# Side-chain substitutions in a nanobody against ribosomal protein bS16

The target was the bacterial small ribosomal subunit protein bS16: MGVRIRLRRAGKTNAPFYQIIVADARAPRDGKFIEKLGYYDPRNENLHIKMDRLQEWVKKGAQLSNPVKVLVKRWQKEKGETSKEEVRNDEGTD

The starting binder was a nanobody, numbered here sequentially along its chain: EVQLVESGGGLVQAGESLRLSCAASGSIADAYKVGWYRQPPGKQREGVAAIILGVITDYAESVKGRFAISKANAKNTVYLQMNSLRPEDTAVYYCKVVLGSTSYWGQGTQVTVSS

Modelled complex:
């Protein structure tokens, strides 16, 4: 399966940010994608990842781009480092 | 519910190697993250090595090139190969496994490296 998980640039003229997407490996960088898994806003470093969906794609053989690997490492470290007492996380979806 | 038991710690001389094992009481094949942490004497617990989603490895800068994490799903076991040990690697080493939204920790195993 030639499926990749990568960043897609999005946002408005003065507010760029990135979508984390699943796409066919042969698709153009700005082309269609299969599913959106999250986002990253570099201006405020706001990050969100649907880890359950990402894990299912990886189980199916999807390959992560290097930038996505970096964001996943950060997401997992932040959740692990800040969840010292209980893994009860009520963060809303954005 | 998953219980984690670390083993393989001990006293060794600088330059030697140790292999730590973390045996899980249940399946870890679907873990989001498996990892090793350590707490040096008088210091805060720090991350050492992790496997995320089975495909991403992450290491502390101080152990890159010397330590290697691996996971054997068929044995429900996480390993840490520690080569070229140094006195500053002395710590209690803990295994961590994240399944869904739940983190599981082992009780720790002492590693002491003498010069």
């Amino acid at each position: 399966m030639g499926v990749r998980i990568r960043l897609r640039r999005a946002g408005k003229t003065n507010a760029p940010f990135y979508q984390i997407i699943v796409a066919d490996a042969r698709a153009p960088r700005d082309g269609k994608f299969i599913e959106k898994l999250g986002y990253y806003d570099p201006r405020n470093e706001n990050l969100h990842i649907k880890m359950d969906r990402l894990q299912e794609w990886v189980k199916k053989g999807a390959q992560l781009s290097n930038p996505v690997k970096v964001l996943v490492k950060r997401w997992q470290k932040e959740k692990g480092e800040t969840s010292k007492e209980e893994v009860r996380n009520d963060e809303g979806t954005d | 519910e998953v219980q984690l038991v670390e083993s393989g710690g001990g006293l060794v001389q600088a330059g030697e190697s140790l292999r730590l094992s973390c045996a899980a009481s249940g399946s870890i094949a679907d873990a989001y993250k498996v990892g090793w942490y350590r707490q040096p004497p008088g210091k805060q617990r720090e991350g050492v090595a992790a496997i995320i989603l089975g495909v991403i490895t992450d290491y502390a800068e101080s152990v890159k090139g010397r330590f290697a994490i691996s996971k054997a799903n068929a044995k429900n076991t996480v390993y840490l190969q520690m080569n070229s040990l140094r006195p500053e690697d002395t710590a209690v080493y803990y295994c961590k496994v994240v399944l869904g939204s739940t983190s599981y920790w082992g009780q720790g195993t002492q590693v002491t490296v003498s010069s």

All structures and binding effects described here were computed, and none has been checked by experiment.

## 1. Binder positions 55 and 101

The first mutant combined V to R at position 55 in CDR2 with S to R at position 101 in CDR3, and was predicted to bind far more weakly than the baseline, which was the starting nanobody. Binder V55 had rested against target V58, while S101 had no stable partner. The mutant could not be placed reliably on the target. Added positive charge may have been unwelcome beside the target's many lysines.

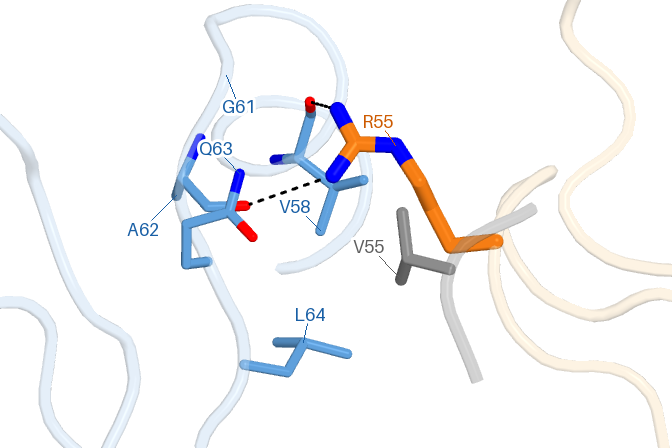
V to R at binder position 55 near target V58, A62, Q63 and L64, with the old side chain gray, the new one orange and target residues blue. The close-ups each come from a single predicted structure, whose polar contacts are dashed; the text follows the consensus of the predictions, so the two can differ.

## 2. Binder positions 30 and 58

With D to S at position 30 in CDR1 and D to N at position 58 in CDR2, computed binding went down. Binder D30 had made a backbone hydrogen bond to target Q55 and a salt bridge with target K59, and binder D58 had lain against target K73. No dependable binding arrangement emerged, perhaps because two negative charges beside lysines disappeared together.

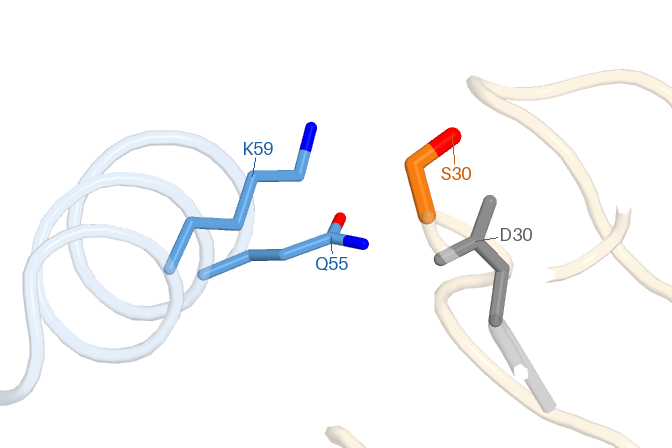
D to S at binder position 30, shown with target Q55 and K59.

## 3. Binder positions 55 and 102

Pairing V to W at position 55 with T to F at position 102 in CDR3 was expected to reduce affinity greatly. Binder T102 had held no lasting contact, and the mutant's placement was uncertain. Tryptophan may have been hard to accommodate where valine met target V58, although the phenylalanine could also have been responsible.

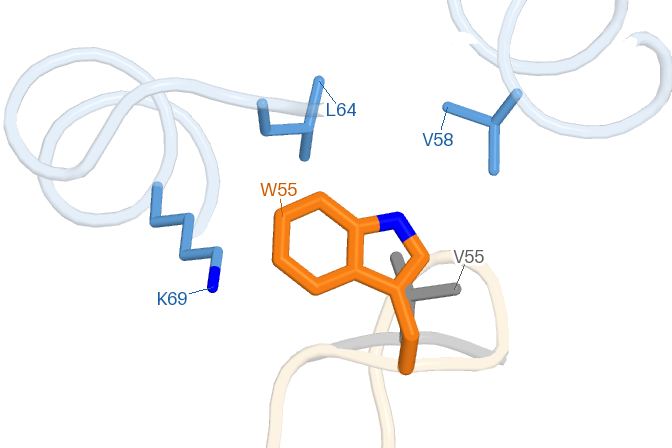
V to W at binder position 55, laid onto the earlier design's pose beside target V58, L64 and K69.

## 4. Binder positions 32 and 56

The modelled interface deteriorated sharply with Y to F at position 32 in CDR1 and I to F at position 56 in CDR2. Binder Y32 had covered target M51, D52 and Q55, while binder I56 had nestled among target L64, K69, V72 and K73. The mutant yielded no trustworthy complex. A rigid ring plausibly fitted the latter site less well than a branched aliphatic chain.

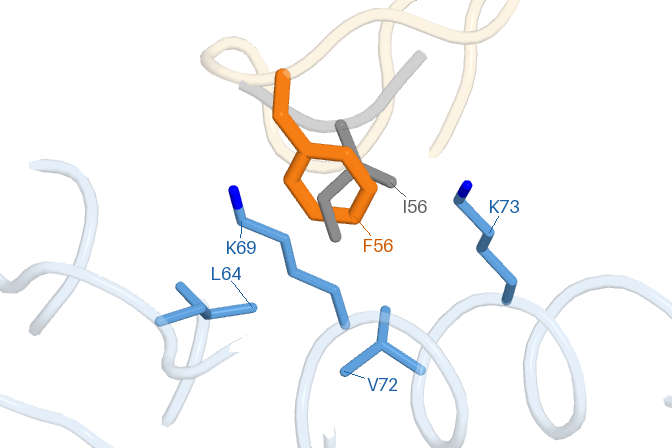
I to F at binder position 56, among target L64, K69, V72 and K73.

## 5. Binder positions 55 and 103

A mutant carrying V to T at position 55 and S to G at position 103 in CDR3 was predicted to bind much worse. Binder S103 had only grazed target V87, and the new complex was too uncertain to interpret. Threonine keeps valine's shape but replaces a methyl with a hydroxyl, which may have weakened the nonpolar contact with target V58 without compensation.

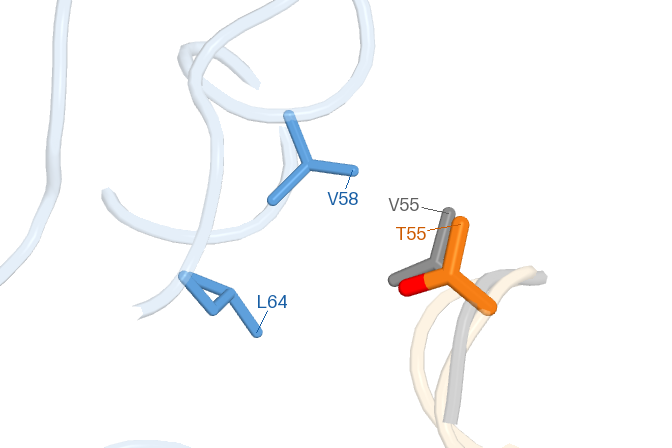
V to T at binder position 55, superimposed on the earlier design's pose near target V58 and L64.

## 6. Binder positions 33 and 55

Together, K to A at position 33 in CDR1 and V to Q at position 55 were expected to enhance affinity, and both entered the baseline. The binder settled into a different orientation. Where valine had touched target V58, binder Q55 hydrogen-bonded to the backbone of target A62 and L64 and lay against Q63 and L64.

Glutamine's amide can both donate and accept hydrogen bonds, which probably suited this loop's backbone. Removing binder K33 cost only a marginal contact with target Q76 and also shed a positive charge, so either substitution could have contributed.

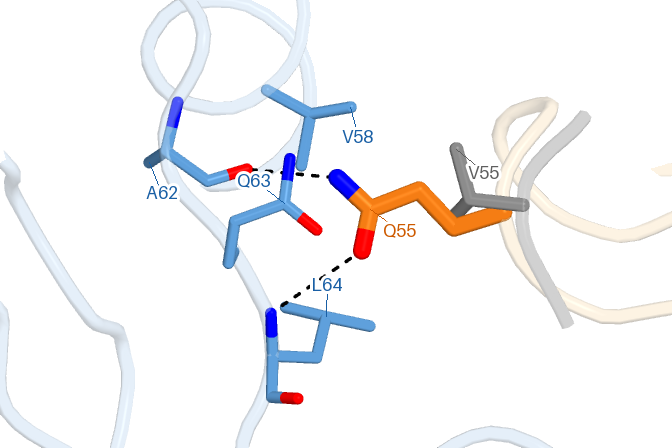
V to Q at binder position 55, with target V58, A62, Q63 and L64.

## 7. Binder positions 32 and 53

Computed binding fell with Y to V at position 32 and L to F at position 53 in CDR2. Binder L53 had touched target L54 and Q55, and phenylalanine extended this to M51, V58 and V72. At binder position 32, valine kept the contact with target Q55 but lost M51. The wider reach of F53 was therefore not enough, possibly because valine was too short or the ring fitted awkwardly.

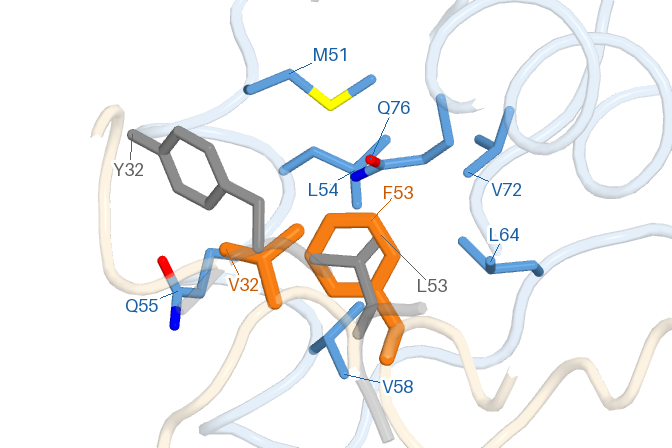
L to F at binder position 53 and Y to V at position 32, near target M51, L54, Q55, V58 and V72.

## 8. Binder positions 32 and 98

The mutant with Y to L at position 32 and V to G at position 98 in CDR3 was predicted to bind more tightly and became the baseline. Leucine preserved tyrosine's contacts with target M51 and Q55, and neither residue at binder position 98 engaged the target consistently. The contacts thus did not explain the gain. Leucine did, however, reach the nonpolar methionine that the shorter valine had missed.

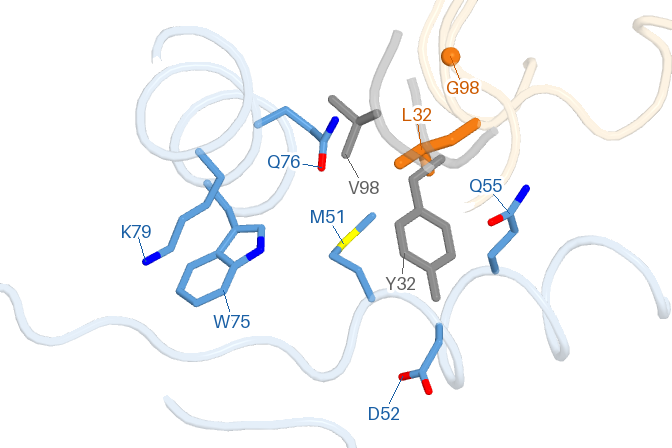
Y to L at binder position 32 and V to G at position 98, with target residues including M51, D52, Q55 and W75.

## 9. Binder positions 55 and 56

Introducing Q to W at position 55 and I to Y at position 56 sent computed binding steeply down. In the baseline, binder Q55 held target A62, Q63 and L64 and also made a backbone hydrogen bond to K69, while binder I56 sat among target L64, K69, V72 and K73. No reliable arrangement was found for the mutant. The lost amide and crowding by adjacent rings were both plausible causes.

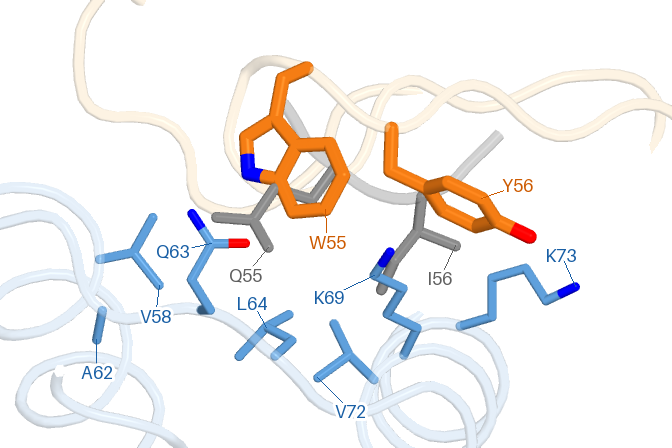
Q to W at binder position 55 and I to Y at position 56, beside target A62, Q63, L64, K69, V72 and K73.

## 10. Binder positions 30 and 52

D to N at position 30, combined with I to K at position 52 in CDR2, was expected to reduce affinity substantially. The nanobody moved, and N30 lost aspartate's hold on target Q55 and K59. Binder I52 had lain against target K73 and Q76, whereas the lysine met target R88 instead. Binder L32 also left target M51 and Q55, and binder D58 lost a salt bridge with target K77. Both substitutions made the binder more positive, which probably suited this basic surface poorly.

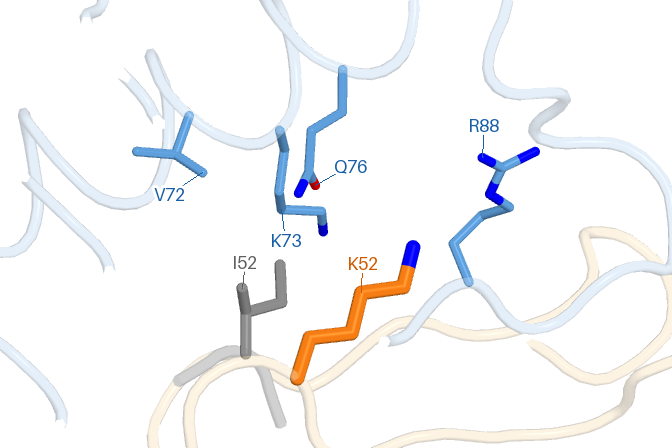
I to K at binder position 52, shown with target V72, K73, Q76 and R88.

## 11. Binder positions 96 and 101

With K to W at position 96 and S to W at position 101, both in CDR3, the nanobody was predicted to bind worse. Position 96 merely exchanged a faint contact with target G80 for one with Q76. Binder W101 and L32 both gained contact with target W75, but binder D58 lost its salt bridge with target K73. The new hydrophobic contacts may not have repaid that loss.

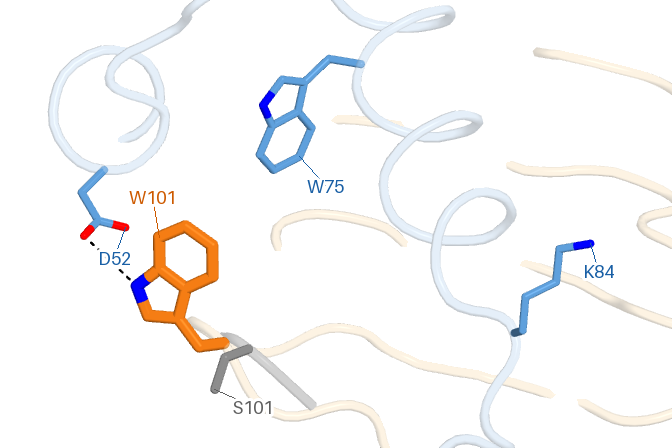
S to W at binder position 101, near target D52, W75 and K84.

## 12. Binder positions 30 and 55

The modelled interface deteriorated markedly after D to E at position 30 and Q to T at position 55. Binder E30 kept the backbone hydrogen bond to target Q55 and formed a salt bridge with K59. Binder T55, however, lost all of glutamine's stable contacts. As the nanobody repositioned, its I56 left target L64 and its D58 lost salt bridges with target K73 and K77. Threonine, probably too short to bond with the loop backbone, was the likelier cause.

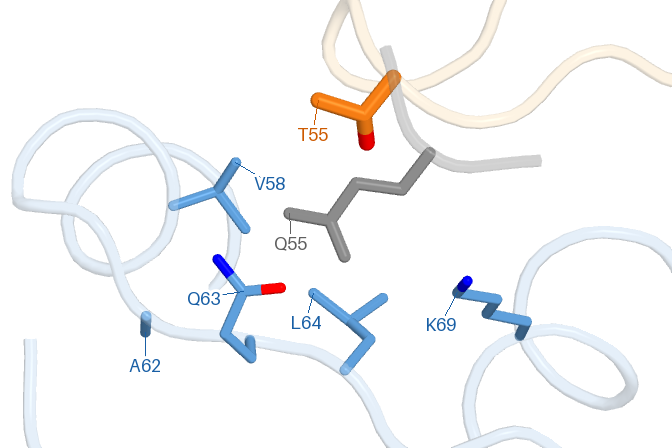
Q to T at binder position 55, with target V58, A62, Q63, L64 and K69.

## 13. Binder positions 30 and 32

A mutant bearing D to R at position 30 and L to N at position 32 was predicted to bind far more weakly. In its altered orientation, binder R30 retained neither target Q55 nor K59, and binder N32 touched target Q55 but no longer M51. Arginine may have been repelled by the lysine, and polar asparagine was probably a poor partner for methionine.

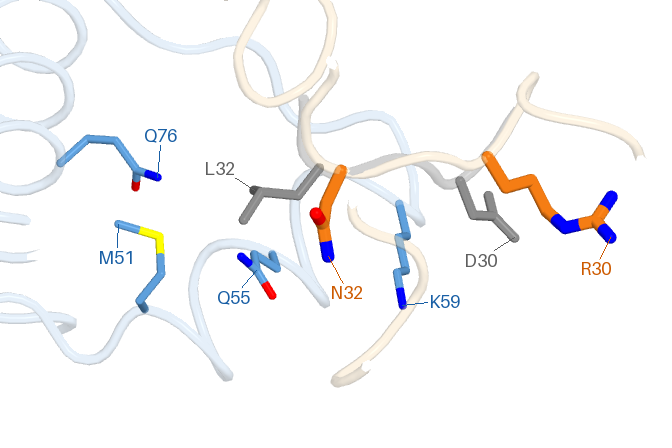
L to N at binder position 32 and D to R at position 30, near target M51, Q55, K59 and Q76.

## 14. Binder positions 31 and 100

The modelled interface improved with A to S at position 31 in CDR1 and G to L at position 100 in CDR3, and both were carried into the baseline. Serine, like alanine, only brushed target Q55. Binder L100 lay against target M51 and D52, where glycine had offered no stable contact. The binder also shifted, so that its D30 gained a salt bridge with target K59 while its L32 left target Q55. The added nonpolar cover on M51 was a plausible source of the gain, though leucine was not tried alone.

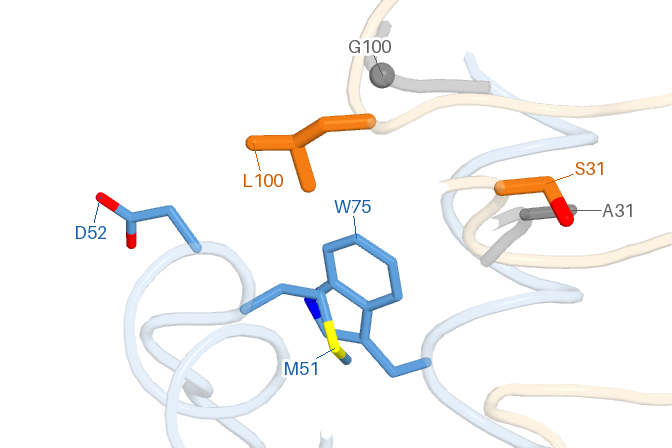
G to L at binder position 100 and A to S at position 31, with target M51, D52 and W75.

## 15. Binder positions 100 and 104

Computed binding dropped heavily with L to V at position 100 and Y to Q at position 104, both in CDR3. The nanobody sat differently, with V100 away from target M51 and D52 and only skimming Q76, K79 and G80. Valine may have lacked leucine's reach. Neither residue at binder position 104 held the target, but an indirect effect on the loop remained possible.

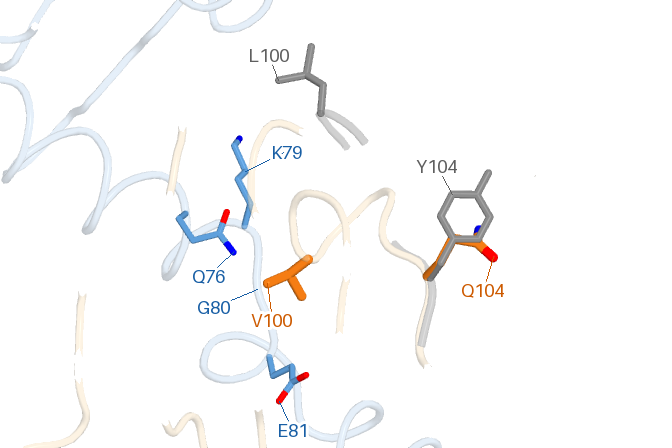
L to V at binder position 100 and Y to Q at position 104, with the old binder laid onto the new pose near target Q76, K79, G80 and E81.

## 16. Binder positions 30 and 104

D to Q at position 30 with Y to E at position 104 was expected to reduce affinity greatly. Binder Q30 kept the backbone hydrogen bond to target Q55, but a neutral hydrogen bond replaced the salt bridge with K59. Binder E104 found no lasting partner. The binder shifted, and its L32 regained target Q55 while its L100 lost M51 and D52. Since both mutants lacking Y104 displaced position 100, the tyrosine may have supported CDR3.

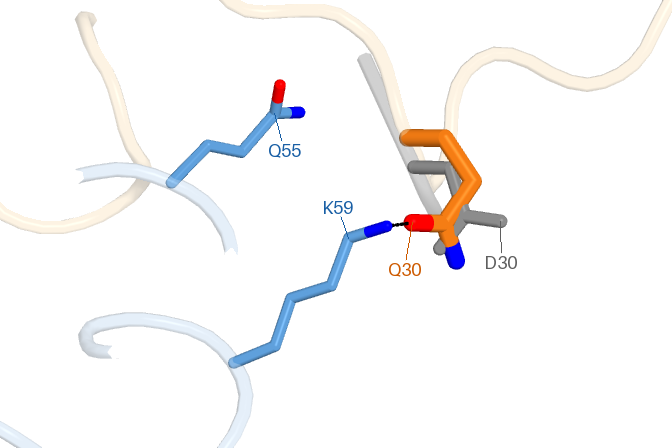
D to Q at binder position 30, beside target Q55 and K59.

## The resulting design and the target's preferences

Mutant 14 was the best overall, with a confidently modelled interface and far stronger predicted binding than the starting nanobody. It carried S31, L32, A33, Q55, G98 and L100.

Its sequence was: EVQLVESGGGLVQAGESLRLSCAASGSIADSLAVGWYRQPPGKQREGVAAIILGQITDYAESVKGRFAISKANAKNTVYLQMNSLRPEDTAVYYCKVGLLSTSYWGQGTQVTVSS

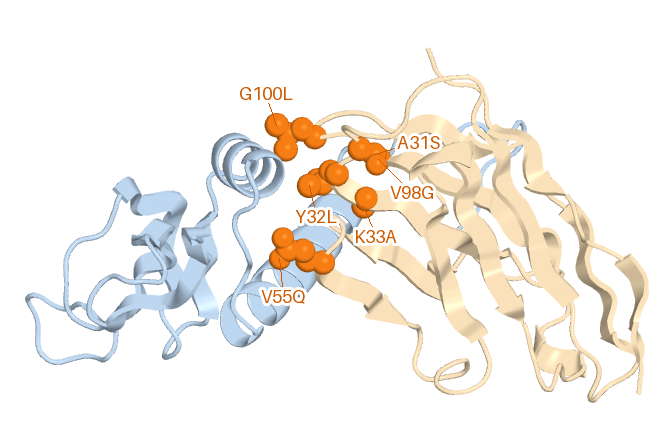
The whole final complex, with the target pale blue, the binder pale orange and side chains that differ from the start as orange spheres.

The predictions favored aliphatic side chains against the target's helices. Binder L32 and L100 covered target M51, binder L53 met target L54 and Q55, binder I52 lay along target K73 and Q76, and binder I56 sat among target L64, K69, V72 and K73. Around these, they favored glutamine at binder position 55 to bond with the backbone of target A62 and L64, and acidic residues at binder positions 30 and 58 to pair with target K59 and K73.

The predictions disfavored added positive charge, loss of those acids, aromatic rings at binder positions 53, 55 and 56, threonine at 55, side chains shorter than leucine at 32 and 100, and replacement of Y104. Because every mutant carried two substitutions, each single-position preference remained an inference.